Researcher: The target is an N-acetyltransferase from Alphaproteobacteria.

Target sequence: MRYQVQAATSADVAYVANLLEDQHAAADWPEKQPCDRLIEACAFSTQIWAARRVSDGATTALWGVTPRLDNPEIGYVWMLPVAKFDGESRDFSMLCRLVFAEMLDQFPRLEQHIDTREDRMLDLLRELGFQIGAPQRQLGSPGILHHVWLESEHLRHPSNHPSGRMVH

Starting binder sequence: KKTIKELKKEKKEIKKKLEKTYERARKKFKKNFSEEVFEEVRKEANEEAKELRKEYIEAKKELEELLEEEQ

Backbone model:
């Protein structure tokens, strides 16, 4: 695989935080700094995972999971791809499966809210075994969101193995 | 004998304490983002948040029971 996934180090998070700060400045937006949101997400995440490109060691994505306030058996997942996986969507799907498997060992159920316009992300999540709820307008959010969730027995593994298809 | 009003206030105070836990962790990270601090601060913040979540869940359950009794 052209990417490796492991528990994120402070160096991974710092690398991504610097990329976000550079993108924010280039976008000329006077909003709250994205690196502050990343730092907060990391503080409460019980797991944080990083993908690194093998060829140069660059951090290309972060994932994390935070126990939900009103039910800590549910993990609220966040994902932050920082490099495009153009023509490599299969690689990102494989990485997500590895990460979510580790999270499901801790949380029987994973959840997220995804903007209805994120067609590629929704297709990916559906392929991975997430269920996609009806679109809803959420208070305090400018968009219309799908509530999505994944349970451990619904996480889909690669359908092929060396001798053929998985029997059941 | 807690009232509905008192339980709603308790839930809000727990959320405020959780926000303060986030703020303290962020300030520590901005001061020093070494691997040792990254791991130590996250561990501390998660333990504090775990206790606050337990308190929040209990208050929420008690509030829901009182609201059901009014129907």
């Amino acid at each position: 695989m052209r990417y490796q996934v492991q528990a994120a180090t402070s160096a991974d998070v710092a690398y991504v935080a610097n990329l976000l700060e550079d993108q924010h400045a280039a976008a000329d937006w006077p909003e709250k700094q994205p690196c502050d949101r990343l730092i907060e997400a990391c503080a409460f995440s019980t797991q944080i995972w990083a993908a690194r490109r093998v060829s140069d060691g660059a951090t290309t994505a972060l994932w994390g999971v935070t126990p939900r306030l009103d039910n800590p058996e549910i993990g609220y997942v966040w994902m932050l791809p920082v490099a495009k996986f153009d023509g490599e969507s299969r690689d990102f799907s494989m990485l997500c499966r590895l990460v979510f498997a580790e999270m499901l060992d801790q949380f029987p159920r994973l959840e997220q809210h995804i903007d209805t316009r994120e067609d590629r992300m929704l297709d990916l999540l559906r392929e991975l075994g997430f269920q996609i709820g009806a679109p809803q307008r959420q208070l305090g959010s400018p968009g219309i969101l799908h509530h999505v969730w994944l349970e451990s027995e619904h996480l889909r593994h690669p359908s092929n193995h060396p001798s053929g298809r998985m029997v059941h | 004998k807690k009232t509905i009003k008192e339980l709603k206030k308790e839930k809000k105070e727990i959320k405020k304490k959780l926000e303060k836990t986030y703020e303290r962790a962020r300030k520590k990270f901005k001061k020093n983002f070494s691997e040792e601090v990254f791991e130590e601060v996250r561990k501390e913040a998660n333990e504090e948040a775990k206790e606050l979540r337990k308190e929040y869940i209990e208050a929420k359950k008690e509030l829901e029971e009182l609201l059901e009794e009014e129907q």

Modeller: Every structure and outcome here is a computed prediction, not a laboratory measurement.

Researcher: The binder's Ala45, in its second helix, rests against the target's Phe44. What does p.Ala45Phe do?

Modeller: Predicted affinity falls, so the starting design remains the baseline. The new ring still meets Phe44, but the binder's Phe33 loses its backbone hydrogen bond to target Ser10. The extra bulk may shift how the binder sits.

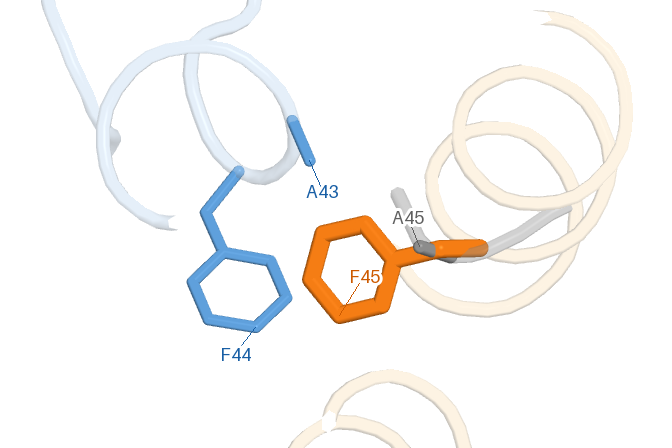
The p.Ala45Phe mutation beside target Ala43 and Phe44, with the old side chain gray, the new one orange and target residues blue. These views use one predicted model apiece and draw its polar contacts as dashes; the description keeps to bonds found in a majority of the models.

Researcher: Thr21, in the binder's first helix, also touches target Phe44. What about p.Thr21Ala?

Modeller: Predicted affinity is higher, and this variant becomes the baseline. Ala21 keeps the Phe44 contact, while binder Ala45 and Asn46 now reach target Ala43, and binder Lys30 reaches target Ile39. A smaller side chain probably lets the helices settle closer.

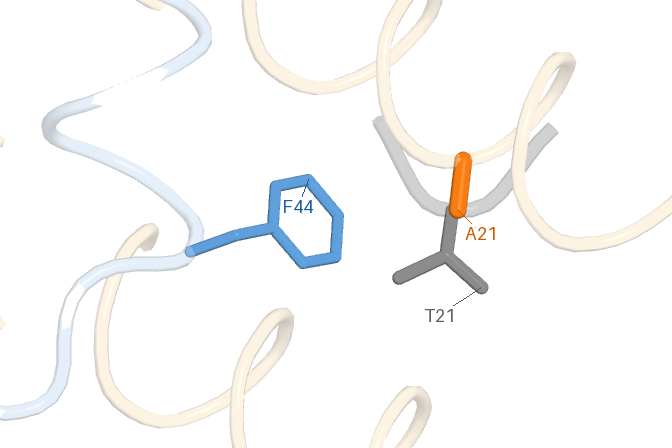
The p.Thr21Ala mutation beside target Phe44.

Researcher: In the binder, Phe38 covers target Thr9, Ser10 and Val13, Asn46 hydrogen-bonds to the backbone of target Ala43, and Ile57 meets target Asp70 and Pro72. How do p.Phe38Glu, p.Asn46Asp and p.Ile57Val fare together?

Modeller: They make a far poorer predicted binder, with no reliable placement on the target. Glutamate would put charge against nonpolar Val13, and aspartate cannot donate a hydrogen bond to a backbone carbonyl, but no mutation can be blamed individually.

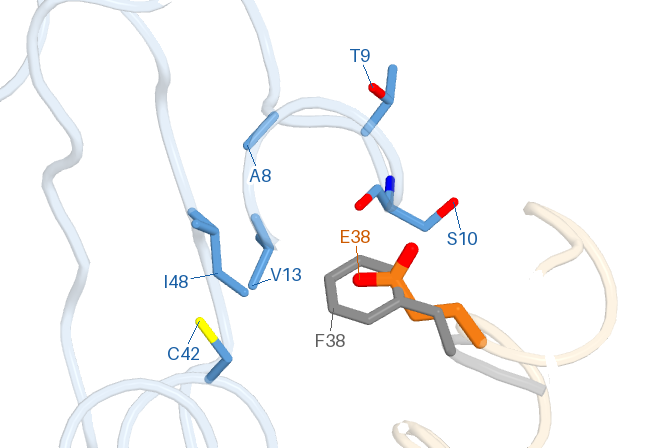
The p.Phe38Glu mutation with target Thr9, Ser10, Val13 and Ile48.

Researcher: Binder Arg26 lies against the target's Asp36, Ile39 and Glu40, forming a salt bridge with Glu40. Suppose p.Arg26Gln joins p.Phe38Tyr and p.Asn46Asp.

Modeller: Predicted affinity falls sharply, and the binding arrangement becomes uncertain. This variant shares Asp46 with the previous one, which raises suspicion, although both also alter Phe38.

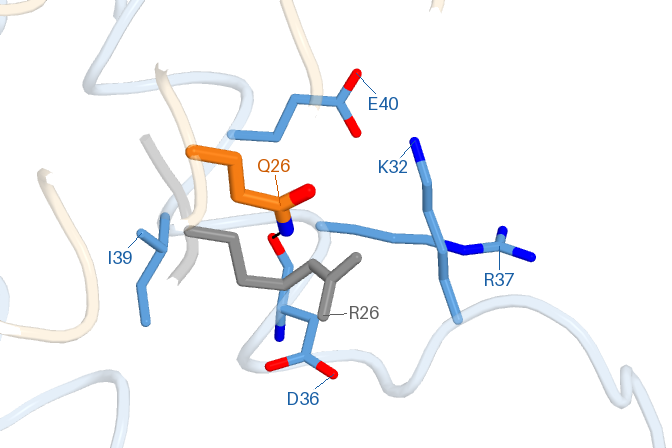
The p.Arg26Gln mutation with target Lys32, Asp36, Ile39 and Glu40.

Researcher: Phe29, in the binder's first helix, contacts target Ile39 and Ala43. What follows from p.Phe29Tyr?

Modeller: Predicted affinity is about the same, so the baseline stays. Tyr29 hydrogen-bonds to target Ser10 and touches Val13 and Ile39. However, binder Phe33 loses contact with Ser10 and Val13, and binder Glu35 loses a backbone hydrogen bond to Ser10. The gains and losses seem to cancel.

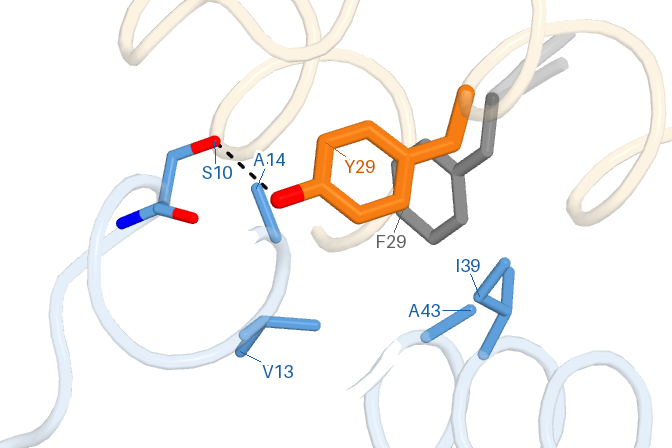
The p.Phe29Tyr mutation with target Ser10, Val13, Ile39 and Ala43.

Researcher: Binder Tyr56 lies against Leu69 and Asp70 in a target loop. What is the effect of p.Tyr56Gln?

Modeller: The predicted effect is negative. Gln56 touches the same residues, but a flexible amide probably covers the leucine less well than a broad ring. Binder Lys60 also ends up near the like charge of target Arg68.

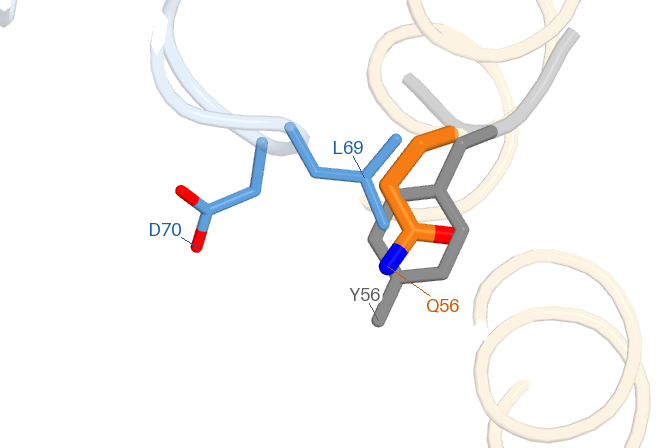
The p.Tyr56Gln mutation beside target Leu69 and Asp70.

Researcher: Binder Leu18 grazes target Phe44 and Leu69, while binder Glu35 touches target Thr9 and hydrogen-bonds to Ser10. What if p.Leu18Ile and p.Glu35Ile come with p.Asn46His, at the contact with target Ala43?

Modeller: That combination is predicted to diminish binding greatly, and no dependable complex emerges. Isoleucine cannot make the side-chain hydrogen bonds of Glu35, which is one possible cause among the three mutations.

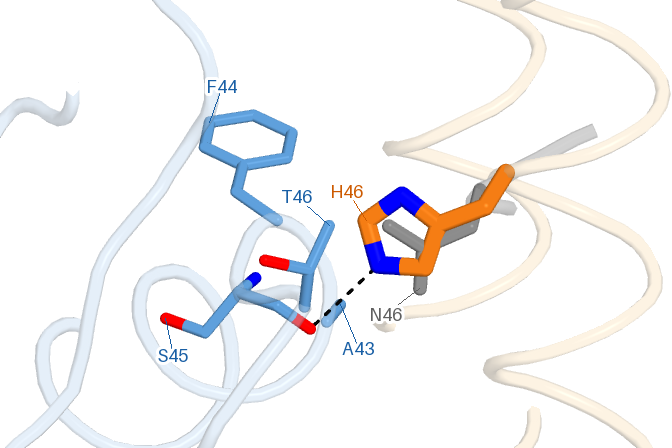
The p.Asn46His mutation with target Ala43, Phe44, Ser45 and Thr46.

Researcher: In the binder, Tyr22 contacts target Glu40 and Phe44, Arg53 contacts target Pro67 and Leu69, and Tyr56 adjoins the same loop. What about p.Tyr22Ile, p.Arg53Glu and p.Tyr56Leu?

Modeller: Predicted affinity is much lower, and the binder's position is unresolved. Glu53 would bring negative charge toward target Asp70 just as the Tyr56 ring disappears, though these effects cannot be separated.

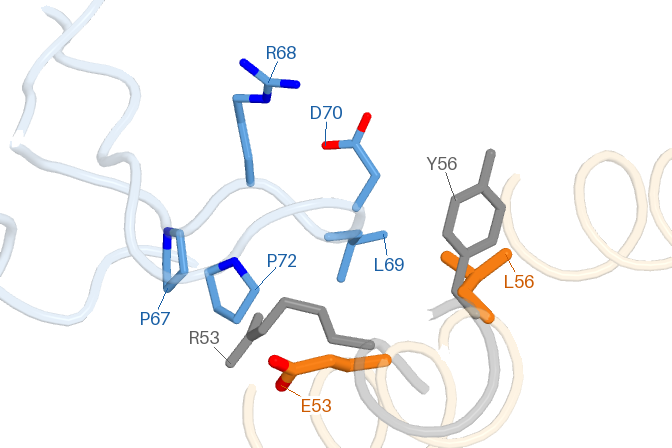
The p.Arg53Glu and p.Tyr56Leu mutations with target Pro67, Arg68, Leu69, Asp70 and Pro72.

Researcher: How does p.Tyr56Val alone do against the target's Leu69 and Asp70?

Modeller: It is a poorer predicted binder than the baseline. Val56 keeps both contacts, but binder Asn46 loses its hydrogen bond to target Ala43, and binder Lys60 again nears target Arg68. Since polar and nonpolar replacements both fall short, tyrosine's size and shape probably matter.

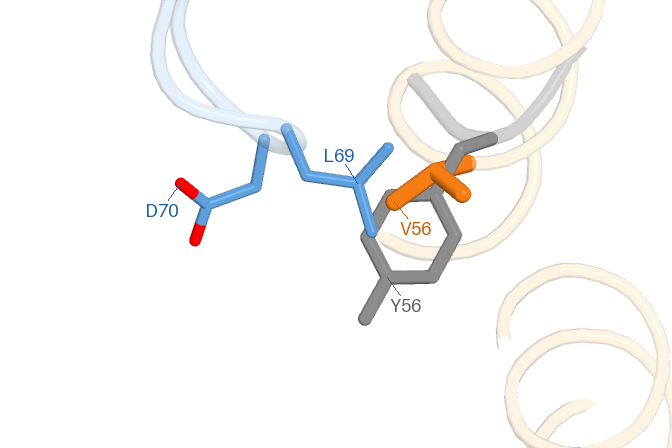
The p.Tyr56Val mutation beside target Leu69 and Asp70.

Researcher: Binder Leu18 and Tyr22 border target Phe44, and binder Tyr56 meets target Leu69. What comes of p.Leu18Thr, p.Tyr22Phe and p.Tyr56Lys?

Modeller: The predicted effect is strongly negative, with no trustworthy docking. Losing the ring at position 56 fits the single mutations there, but the other two changes may contribute.

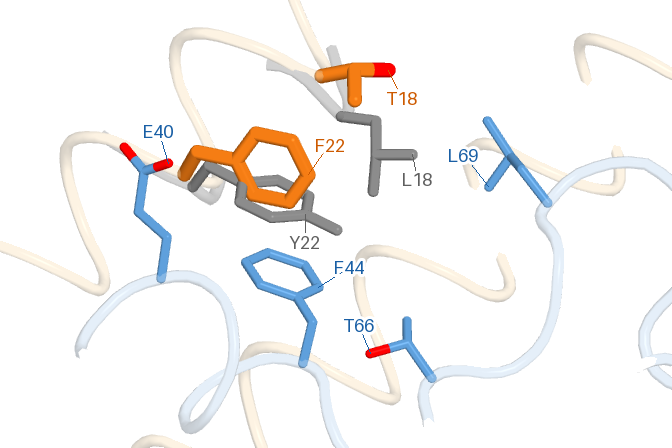
The p.Tyr22Phe and p.Leu18Thr mutations with target Glu40, Phe44 and Leu69.

Researcher: Binder Lys30 forms a salt bridge with target Asp36 and touches Ile39. Does p.Lys30Arg change anything?

Modeller: Predicted affinity holds steady, and the baseline keeps lysine. Arg30 preserves those contacts and adds a salt bridge to target Glu21. Exposed charge pairs compete with water, which may explain why the addition brings no clear gain.

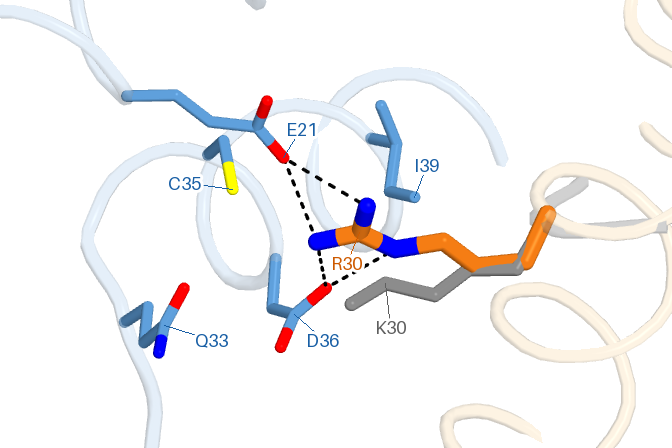
The p.Lys30Arg mutation with target Glu21, Asp36 and Ile39.

Researcher: Take p.Phe29His, p.Asn46Tyr and p.Arg53Gln, where the original binder residues touch target Ile39, Ala43 and the Pro67 to Leu69 stretch, respectively.

Modeller: Predicted affinity drops steeply, and the model cannot place the binder with confidence. Tyrosine might crowd the target backbone near position 46, but with no credible contacts to inspect, the cause stays open.

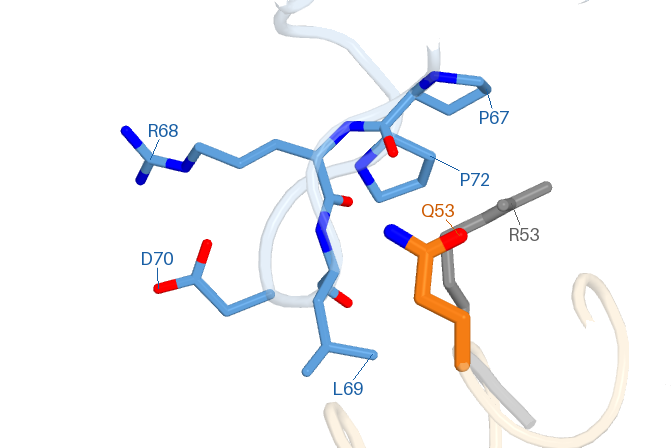
The p.Arg53Gln mutation, laid onto the earlier design's pose, with target Pro67, Leu69, Asp70 and Pro72.

Researcher: And p.Phe29Leu alone, replacing the ring that meets target Ile39 and Ala43?

Modeller: The predicted effect is neutral, leaving the baseline in place. Leu29 retains Ile39, although it and binder Ala45 no longer touch Ala43. An aliphatic side chain apparently serves as well as a ring here.

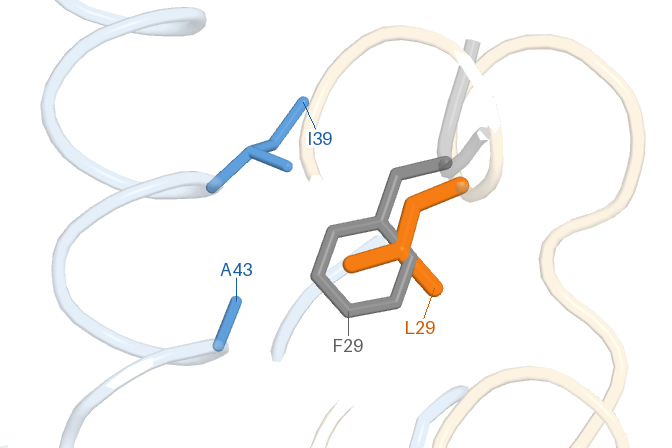
The p.Phe29Leu mutation beside target Ile39 and Ala43.

Researcher: Binder Ala21 sits against target Phe44, Lys30 pairs with target Asp36, and Glu35 bonds to target Ser10. What happens with p.Ala21Arg, p.Lys30Phe and p.Glu35Leu?

Modeller: This is a much poorer predicted binder, without a convincing bound position. It adds bulk where a smaller residue helped, and removes the side chains behind a salt bridge and hydrogen bonds. Any of these could be responsible.

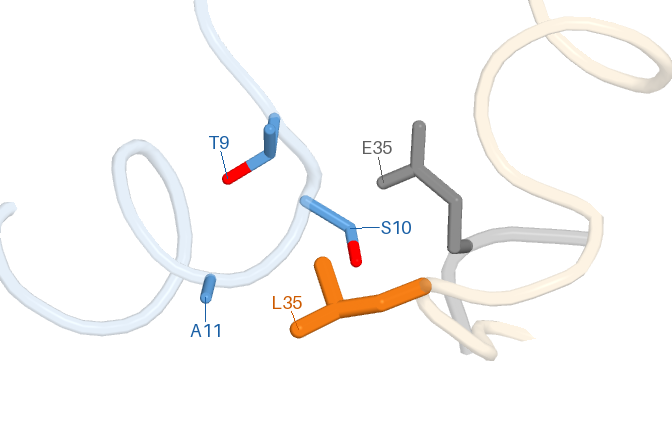
The p.Glu35Leu mutation, laid onto the earlier design's pose, with target Thr9, Ser10 and Ala11.

Researcher: Binder Tyr22 touches target Glu40 and Phe44, Phe29 touches target Ile39 and Ala43, and Asn46 bonds to the Ala43 backbone. What about p.Tyr22Gly, p.Phe29Ile and p.Asn46Gln?

Modeller: Together they are predicted to boost binding, and all three enter the baseline. Gly22 makes only faint contact, and Ile29 keeps Ile39. Gln46 hydrogen-bonds to the backbone of target Ala43 and Ser45 and lies against Phe44 and Thr46. Binder Arg26 also gains a salt bridge to target Asp36. The longer amide may reach further while removing Tyr22 makes room, but no variant isolates either effect.

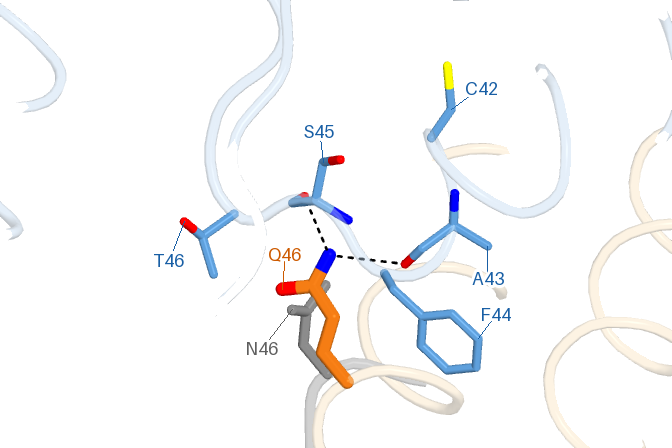
The p.Asn46Gln mutation with target Ala43, Phe44, Ser45 and Thr46.

Researcher: Binder Arg26 now forms salt bridges with target Asp36 and Glu40 and touches Ile39. What does p.Arg26Thr do?

Modeller: Predicted affinity is essentially unchanged, so the baseline keeps arginine. Thr26 still touches Asp36 and Ile39 but forms no salt bridge, suggesting those charge pairs contribute little overall.

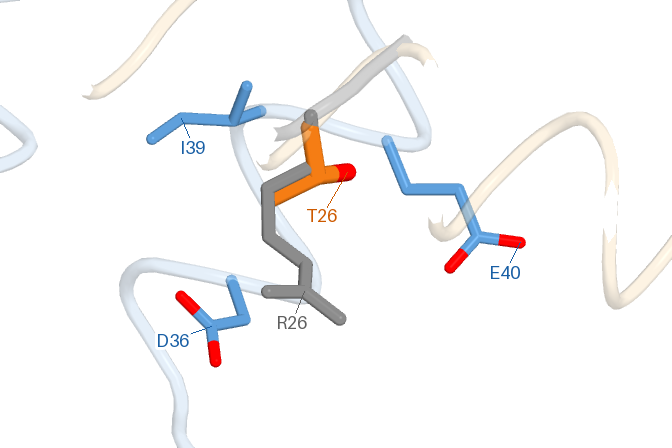
The p.Arg26Thr mutation with target Asp36, Ile39 and Glu40.

Researcher: Which design comes out best overall?

Modeller: The one carrying p.Thr21Ala, p.Tyr22Gly, p.Phe29Ile and p.Asn46Gln. Its predicted affinity is far higher than the starting design's, and its interface is modelled with confidence.

Final binder sequence: KKTIKELKKEKKEIKKKLEKAGERARKKIKKNFSEEVFEEVRKEAQEEAKELRKEYIEAKKELEELLEEEQ

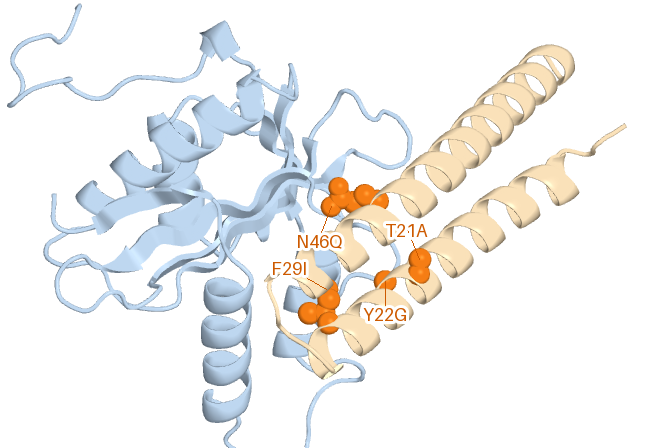
The whole final complex, with the target pale blue, the binder pale orange and side chains that differ from the start as orange spheres.

Researcher: What does this target want from a binder?

Modeller: The predictions favor small residues at binder positions 21 and 45, against the target's helical Phe44. Nearby, they favor glutamine at 46, bonding to the target backbone alongside binder Arg42, though its support comes only in combination with Gly22 and Ile29.

Binder Phe33 and Phe38 cover the patch around target Val13, and binder Glu35 bonds to target Ser10. Keeping them is prudent, although none is changed alone. At the target's Leu69 and Asp70 loop, the predictions favor binder Tyr56, flanked by Arg53, Ile57 and Lys60.

There is more freedom near target Ile39, where binder position 29 accepts aromatic or aliphatic side chains, and adding a salt bridge at 30 or removing those at 26 makes little predicted difference. The things to avoid are added bulk at 21 or 45, loss of the ring at 56 and, less certainly, stripping several polar or aromatic contacts at once.